# Shaping a minibinder for a putative HTH-type transcriptional regulator

The starting design is a 71-residue, three-helix minibinder set against a putative HTH-type transcriptional regulator from Actinomycetes.

Target: MTTTPRSASPDDAADAARTARELRSAVGQLRRRLLELSDNRELTPSQTALLSRLGKHGPATASALATAERVRPQSVAATLGVLEERGYVVRTPDPDDGRRQLVSLTPDGQEVFEGRRQAGHEWLTQALRERLDADERRTLAEAIALMERLTRP

Starting binder: SSDLYNQFEAAIAGIDSADEQLETLFRAAEERRERLDADGDLSEEEKREERTAIGQATLTTMLQILADDDN

Predicted starting complex, target first:
Amino acid sequence: MTTTPRSASPDDAADAARTARELRSAVGQLRRRLLELSDNRELTPSQTALLSRLGKHGPATASALATAERVRPQSVAATLGVLEERGYVVRTPDPDDGRRQLVSLTPDGQEVFEGRRQAGHEWLTQALRERLDADERRTLAEAIALMERLTRP
Amino acid sequence: SSDLYNQFEAAIAGIDSADEQLETLFRAAEERRERLDADGDLSEEEKREERTAIGQATLTTMLQILADDDN
């Protein structure tokens, strides 16, 4: 066996590449599971995103929502139409510019937004408690702290 | 109830960019861990439990940022 003792060996590069792929896969699978919880609440991902945006940031014009979600205005208009039909949003004239309309959550929309956030949290908490022991949860917490280090400049 | 989850959601409130939300989230989590480590009133067991709770809240919030960004 010919070895090269220098840093950044092929074994180190291969290990990092494998870890990066595995991290991306695991995060993606967990994210998809949270999105499936949204399906159990009878909303599409696009509907959920707009509801969540309105819940977190308050009233906005359809144009502002399209910009924020990086989607076309026609897609936002269609999604808002469904939310309005379901009683989750309303449009009211902008008091500062009567030519514009602000989209806001109704009380029913607010309740769905809050329930969706709570369901995701509860699912993850329950999954961690049922599927990992205390040592494994501590290991996971350390892994999360390491992920934070990856984002530092 | 999860006070940490609500604190992290509040920290990223009003931020439009998912990248900036993630940076802010991880900074808030780091600051929370630093305060925890400096807390002289907590046992090592209590600190371990709180570190786990910080990690869980961080993971939950990160996943929701990524889910919202993917729409």

Binder helix 3 lays T58, L59, M62, L63 and A67 across a nonpolar surface that includes target L30, L34, L35, L124, I144 and M147. Helix 2 faces target E148, T151 and R152, while helix 1 and the following loop reach target R117 and R53.

All structures and effects here come from computation, not from experiment. Each mutant is made from the parent sequence, the best design so far, and compared with it.

## 1. G14I and T60I

This pair is predicted to diminish binding greatly. In the parent, loop residue G14 grazes target H57, and T60 on helix 3 rests against target H121. Isoleucine restricts the backbone more than glycine and lacks threonine's hydroxyl, but the mutant cannot be placed reliably, so the cause remains open.

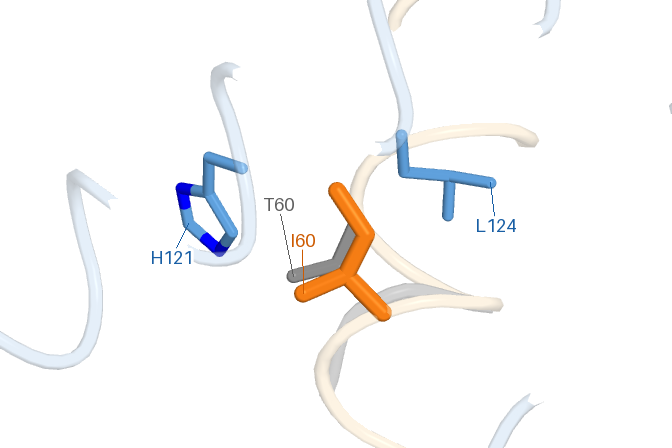
T60I beside target H121 and L124, with the old side chain gray, the new one orange and target residues blue. Dashes in these pictures mark polar contacts in a single prediction; only those that persist from model to model count as bonds in the text.

## 2. E9Q, A67G and D69L

The calculation strongly disfavors these mutations. Binder E9 originally lies against target R117 and A67 against target L35, while D69 has no lasting partner. No dependable arrangement emerges for the mutant. Removing a charge near arginine and putting flexible glycine in helix 3 are both plausible costs.

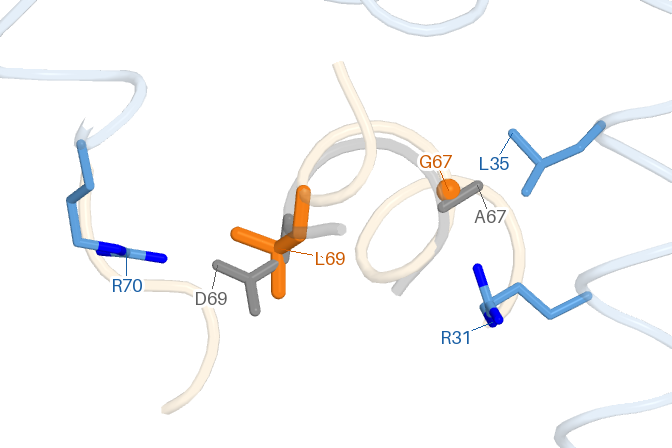
A67G and D69L overlaid on the parent's pose, with target R31, L35 and R70.

## 3. R48Q and Q56E

This mutant outperforms its parent in silico. Both helix 3 positions keep their partners, 48 against target R138 and 56 against target L128. Glutamine removes a positive charge beside R138, and glutamate adds a negative one near target R137. Better charge matching may explain the gain, though neither mutation is tested alone. Both enter the parent sequence.

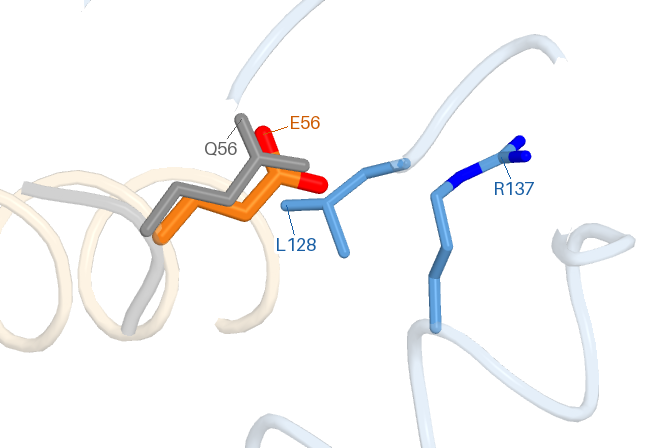
Q56E with target L128 and R137.

## 4. M62K and Q64V

Predicted binding falls sharply with these helix 3 mutations. The parent's M62 contacts target M147, and its Q64 hydrogen-bonds to the backbone and side chain of target R117. Lysine brings charge to a nonpolar contact, and valine cannot form those bonds. Either could explain why the mutant finds no convincing position.

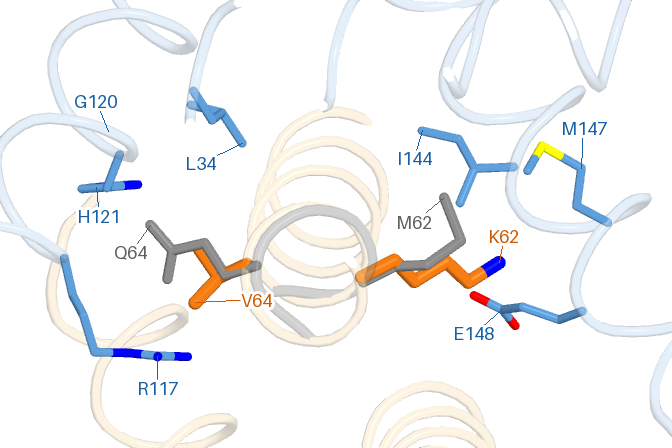
Q64V and M62K overlaid on the parent's pose, with target residues including R117 and M147.

## 5. F26Y and E56D

Together these mutations underperform in silico. Y26 on helix 2 still lies against target E148 and T151, and D56 still meets target L128, so the contacts do not explain the loss. The added hydroxyl or the shorter acid may fit less well, and aspartate is also a poorer helix former than glutamate.

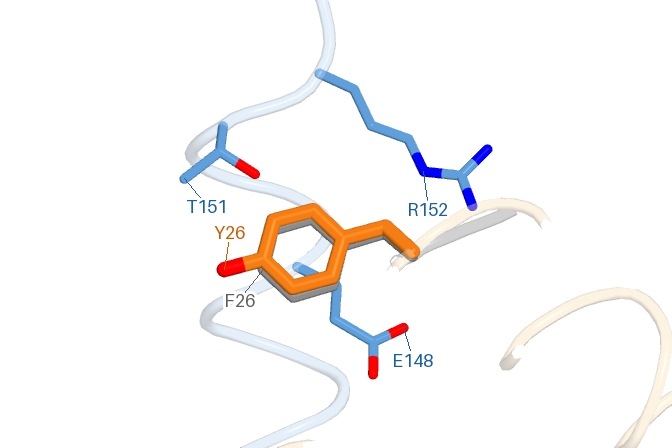
F26Y with target E148, T151 and R152.

## 6. D16N, T52Q and D68Q

This combination is heavily disfavored by the calculation. In the parent, D16 forms a salt bridge with target R53, D68 pairs with target K56 and R117, and T52 leans on target R137. The mutant's placement is uncertain. Neutralizing acids that face basic residues may be costly, although the longer side chain at 52 could also contribute.

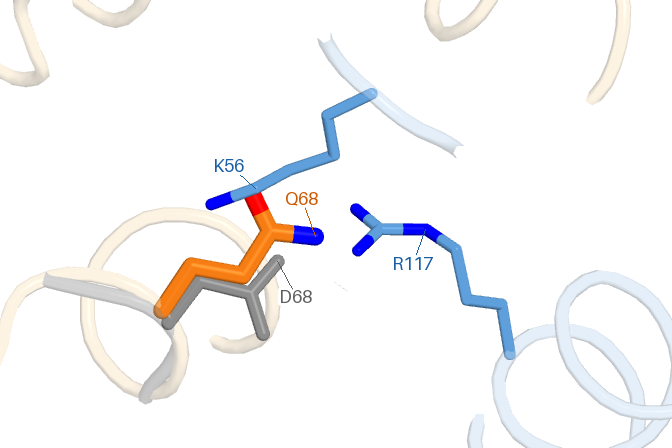
D68Q overlaid on the parent's pose, with target K56 and R117.

## 7. F26H, T52S and A67V

These mutations are predicted to diminish binding. Binder H26 keeps target E148 and gains a hydrogen bond to target R152, but leaves T151. S52, lacking threonine's methyl group, only skims target R137, while V67 retains alanine's contacts with target R31 and L35. Lost packing may outweigh the new hydrogen bond.

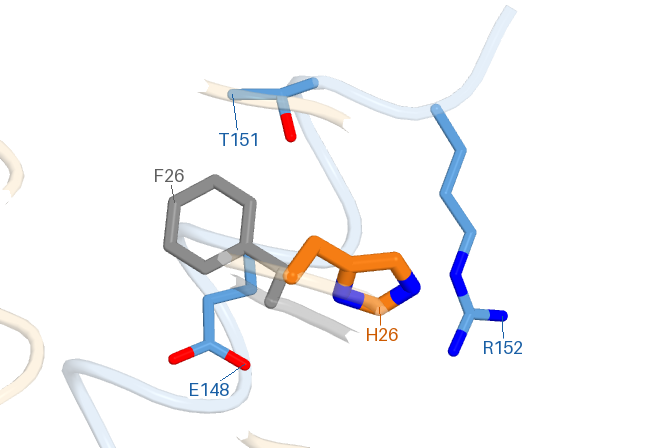
F26H with target E148, T151 and R152.

## 8. Y5S, R51Q and G55T

The mutant underperforms by a wide margin in silico. The parent's Y5 on helix 1 rests on target H121 and hydrogen-bonds to the backbone of target R117. On helix 3, R51 and G55 lightly contact target A141. Serine lacks tyrosine's reach, and threonine might crowd the space at 55, but no trustworthy complex is available to check either idea.

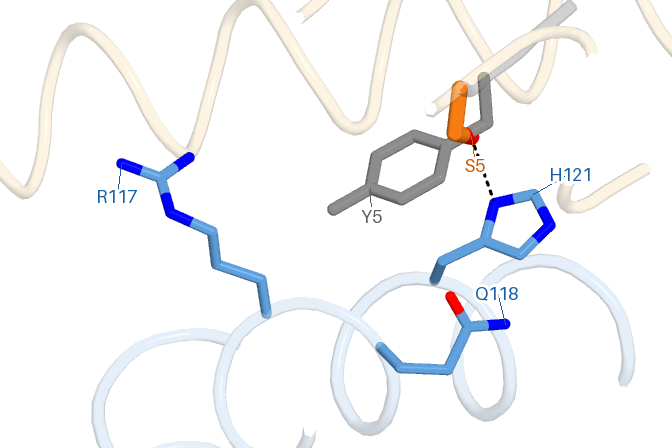
Y5S with target R117, Q118 and H121.

## 9. T60F

This single mutation is predicted to boost binding. Threonine contacts only target H121, whereas phenylalanine reaches from helix 3 to target L34, G120, H121 and L124. The ring appears to fill a largely nonpolar hollow, which would more than repay the loss of binder Q64's hydrogen bond to the target R117 backbone. F60 joins the parent sequence.

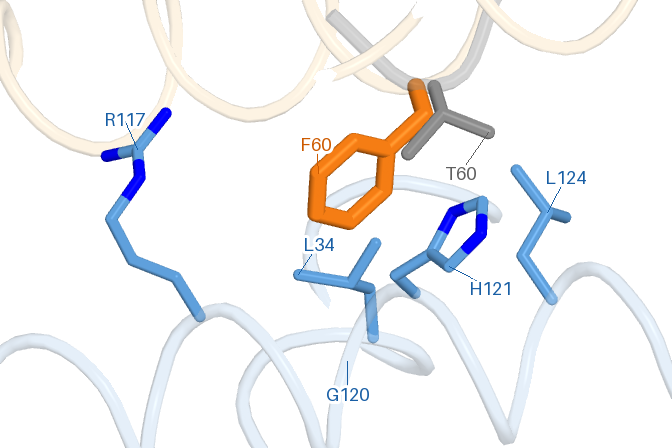
T60F with target L34, R117, G120, H121 and L124.

## 10. Y5F and Q48R

Predicted binding is essentially unchanged, and the parent sequence stays. Binder F5 trades tyrosine's hydrogen bond to target R117 for packing against R117 and H121. R48 restores the positive charge near target R138. The effects may cancel, or both may be small.

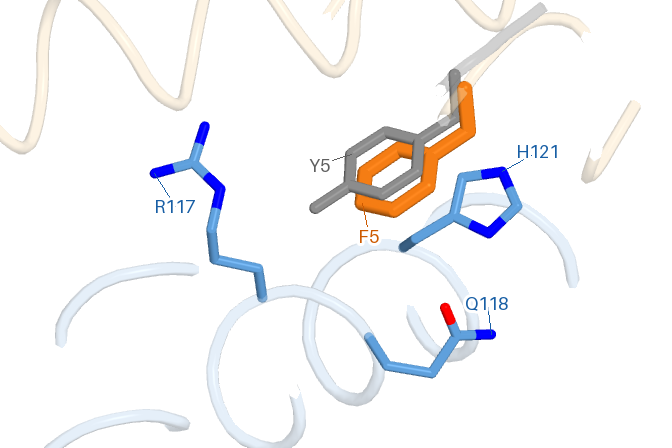
Y5F with target R117, Q118 and H121.

## 11. F26L and E30L

The calculation strongly disfavors this helix 2 pair. L26 keeps the ring's partners, target E148 and T151, while L30 gives up a salt bridge with target R152 and settles against E148. Losing the flat aromatic surface may matter, as may placing a greasy side chain against a charged one.

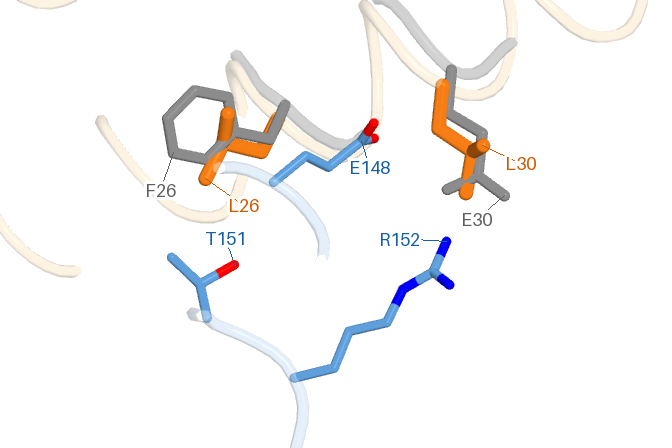
F26L and E30L with target E148, T151 and R152.

## 12. Q48T and T52S

Binding is predicted to diminish with these mutations. Both helix 3 side chains shrink, leaving only glancing contact with target R137 and R138. Elsewhere, binder E56 gains a hydrogen bond to target T125, and E9 replaces Q64 against target R117. These adjustments apparently fail to make up for the looser fit.

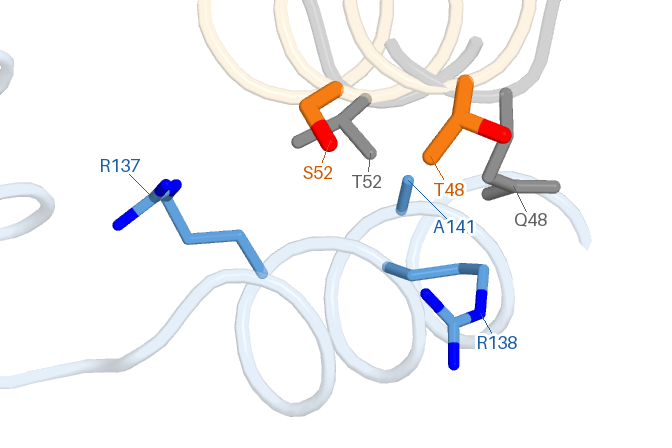
T52S and Q48T with target R137, R138 and A141.

## 13. R33Q

On its own, R33Q underperforms in silico. The arginine on helix 2 forms a salt bridge with target E148, whereas glutamine finds no stable partner. Binder E9 again replaces Q64 against target R117, but the lost charge pair is the likeliest cause. This acidic spot on the target seems to suit a long, positive side chain.

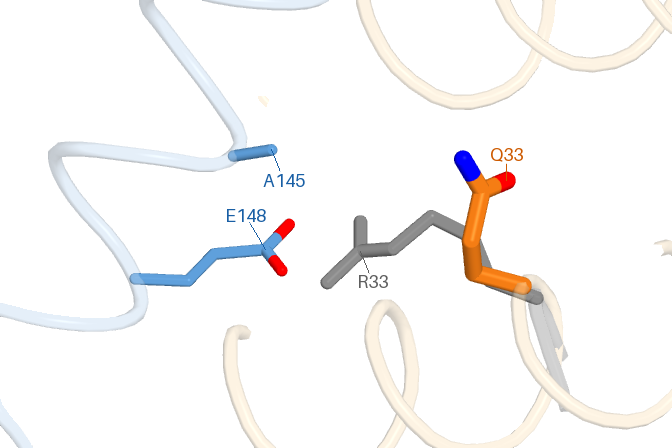
R33Q with target A145 and E148.

## 14. E30A and Q64M

The calculation favors this pair. A30 gives up the salt bridge to target R152, so that bridge is dispensable in this setting. M64 keeps glutamine's contact with target R117, perhaps suiting the nonpolar stem of arginine better. The backbone of binder L66 gains a hydrogen bond to target R31, while F60 loses touch with target L34. Both mutations are carried forward, their separate effects unknown.

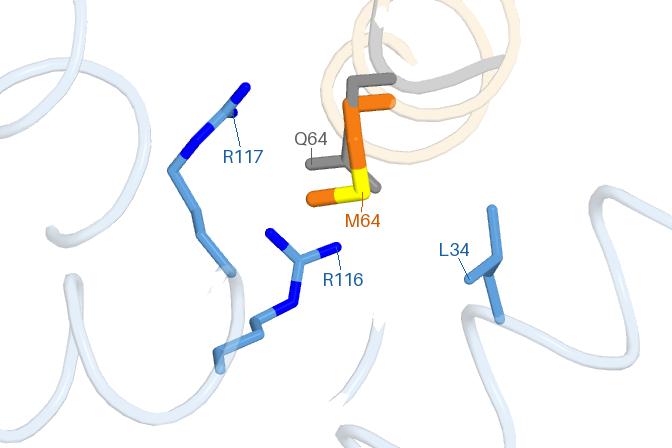
Q64M with target L34, R116 and R117.

## 15. A30Q and E56I

This mutant is disfavored by the calculation. Binder Q30 gains contact with target E148 and a hydrogen bond to target R152. I56 still meets target L128 but cannot keep the salt bridge that E56 now makes with target R137. That loss is a reasonable explanation, though added bulk at 30 may also be unwelcome.

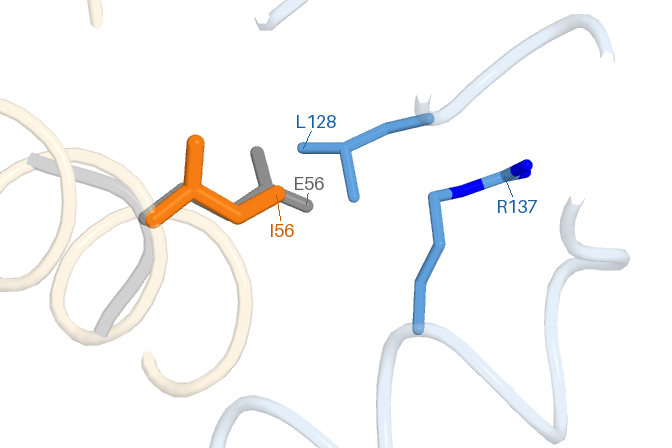
E56I with target L128 and R137.

## 16. F26V, R33L and F60L

A large drop in binding is predicted for this trio. The mutations remove the ring against target E148 and T151, the salt bridge to E148, and the ring against target G120, H121 and L124. The mutant has no well-defined docking position. The result agrees with the single mutations at 33 and 60, without showing which loss matters most.

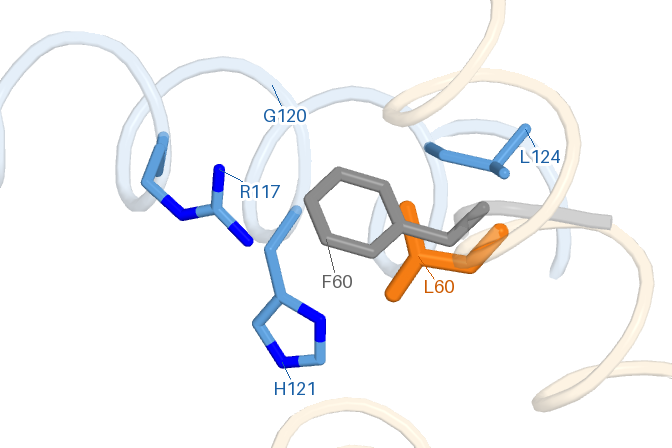
F60L with target R117, G120, H121 and L124.

## 17. Q7E, D16Y and D70I

These mutations are predicted to boost binding. In the loop after helix 1, Y16 keeps a backbone hydrogen bond to target R53 and adds packing against R53 and H57. In the tail, I70 exchanges a salt bridge with target R31 for contact with target P45 and A49, while the backbone of binder D69 picks up R31. Position 7 has no persistent contact before or after. The new loop packing probably explains the gain, and all three mutations are kept.

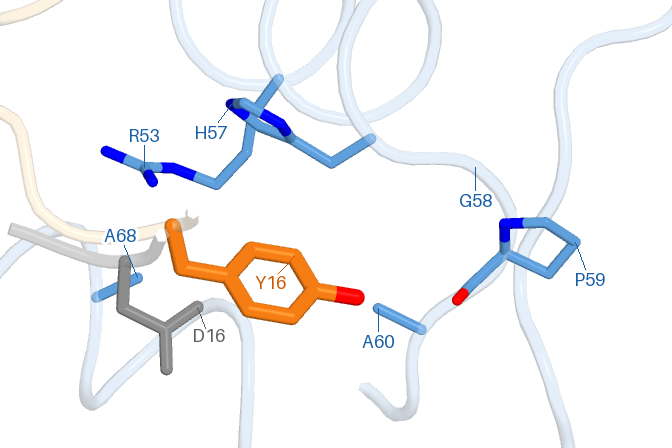
D16Y with target residues including R53, H57 and P59.

## What this target wants from a binder

Mutant 17 is the best design overall and far outperforms the start in silico, with a confidently predicted interface. It carries Q7E, D16Y, E30A, R48Q, Q56E, T60F, Q64M and D70I.

Final binder: SSDLYNEFEAAIAGIYSADEQLETLFRAAAERRERLDADGDLSEEEKQEERTAIGEATLFTMLMILADDIN

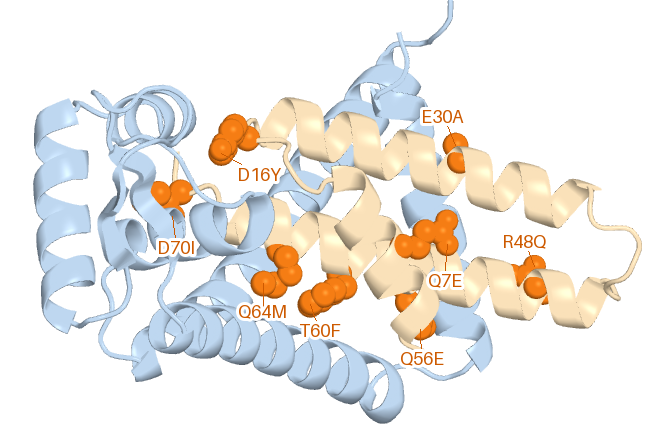
The final complex, with the target pale blue, the binder pale orange and side chains that differ from the start as orange spheres.

The predictions favor a nonpolar face on binder helix 3, built from L59, F60, M62, L63 and M64, although the leucines are never varied. The clearest evidence supports phenylalanine at 60, against target H121 and L124, and arginine at 33, opposite target E148.

Combined mutations give more tentative guidance. They favor aromatic rings at binder positions 5, 16 and 26, with phenylalanine at the last of these, along with alanine at 30, threonine at 52 and isoleucine at 70. Acids at 9, 56 and 68 are expected to complement the target's basic R117, R137 and K56, respectively.

The predictions argue against neutralizing binder R33. Less directly, they also argue against replacing those rings with smaller side chains, removing those acids, shortening the side chains at 48 and 52, or placing a charge at 62.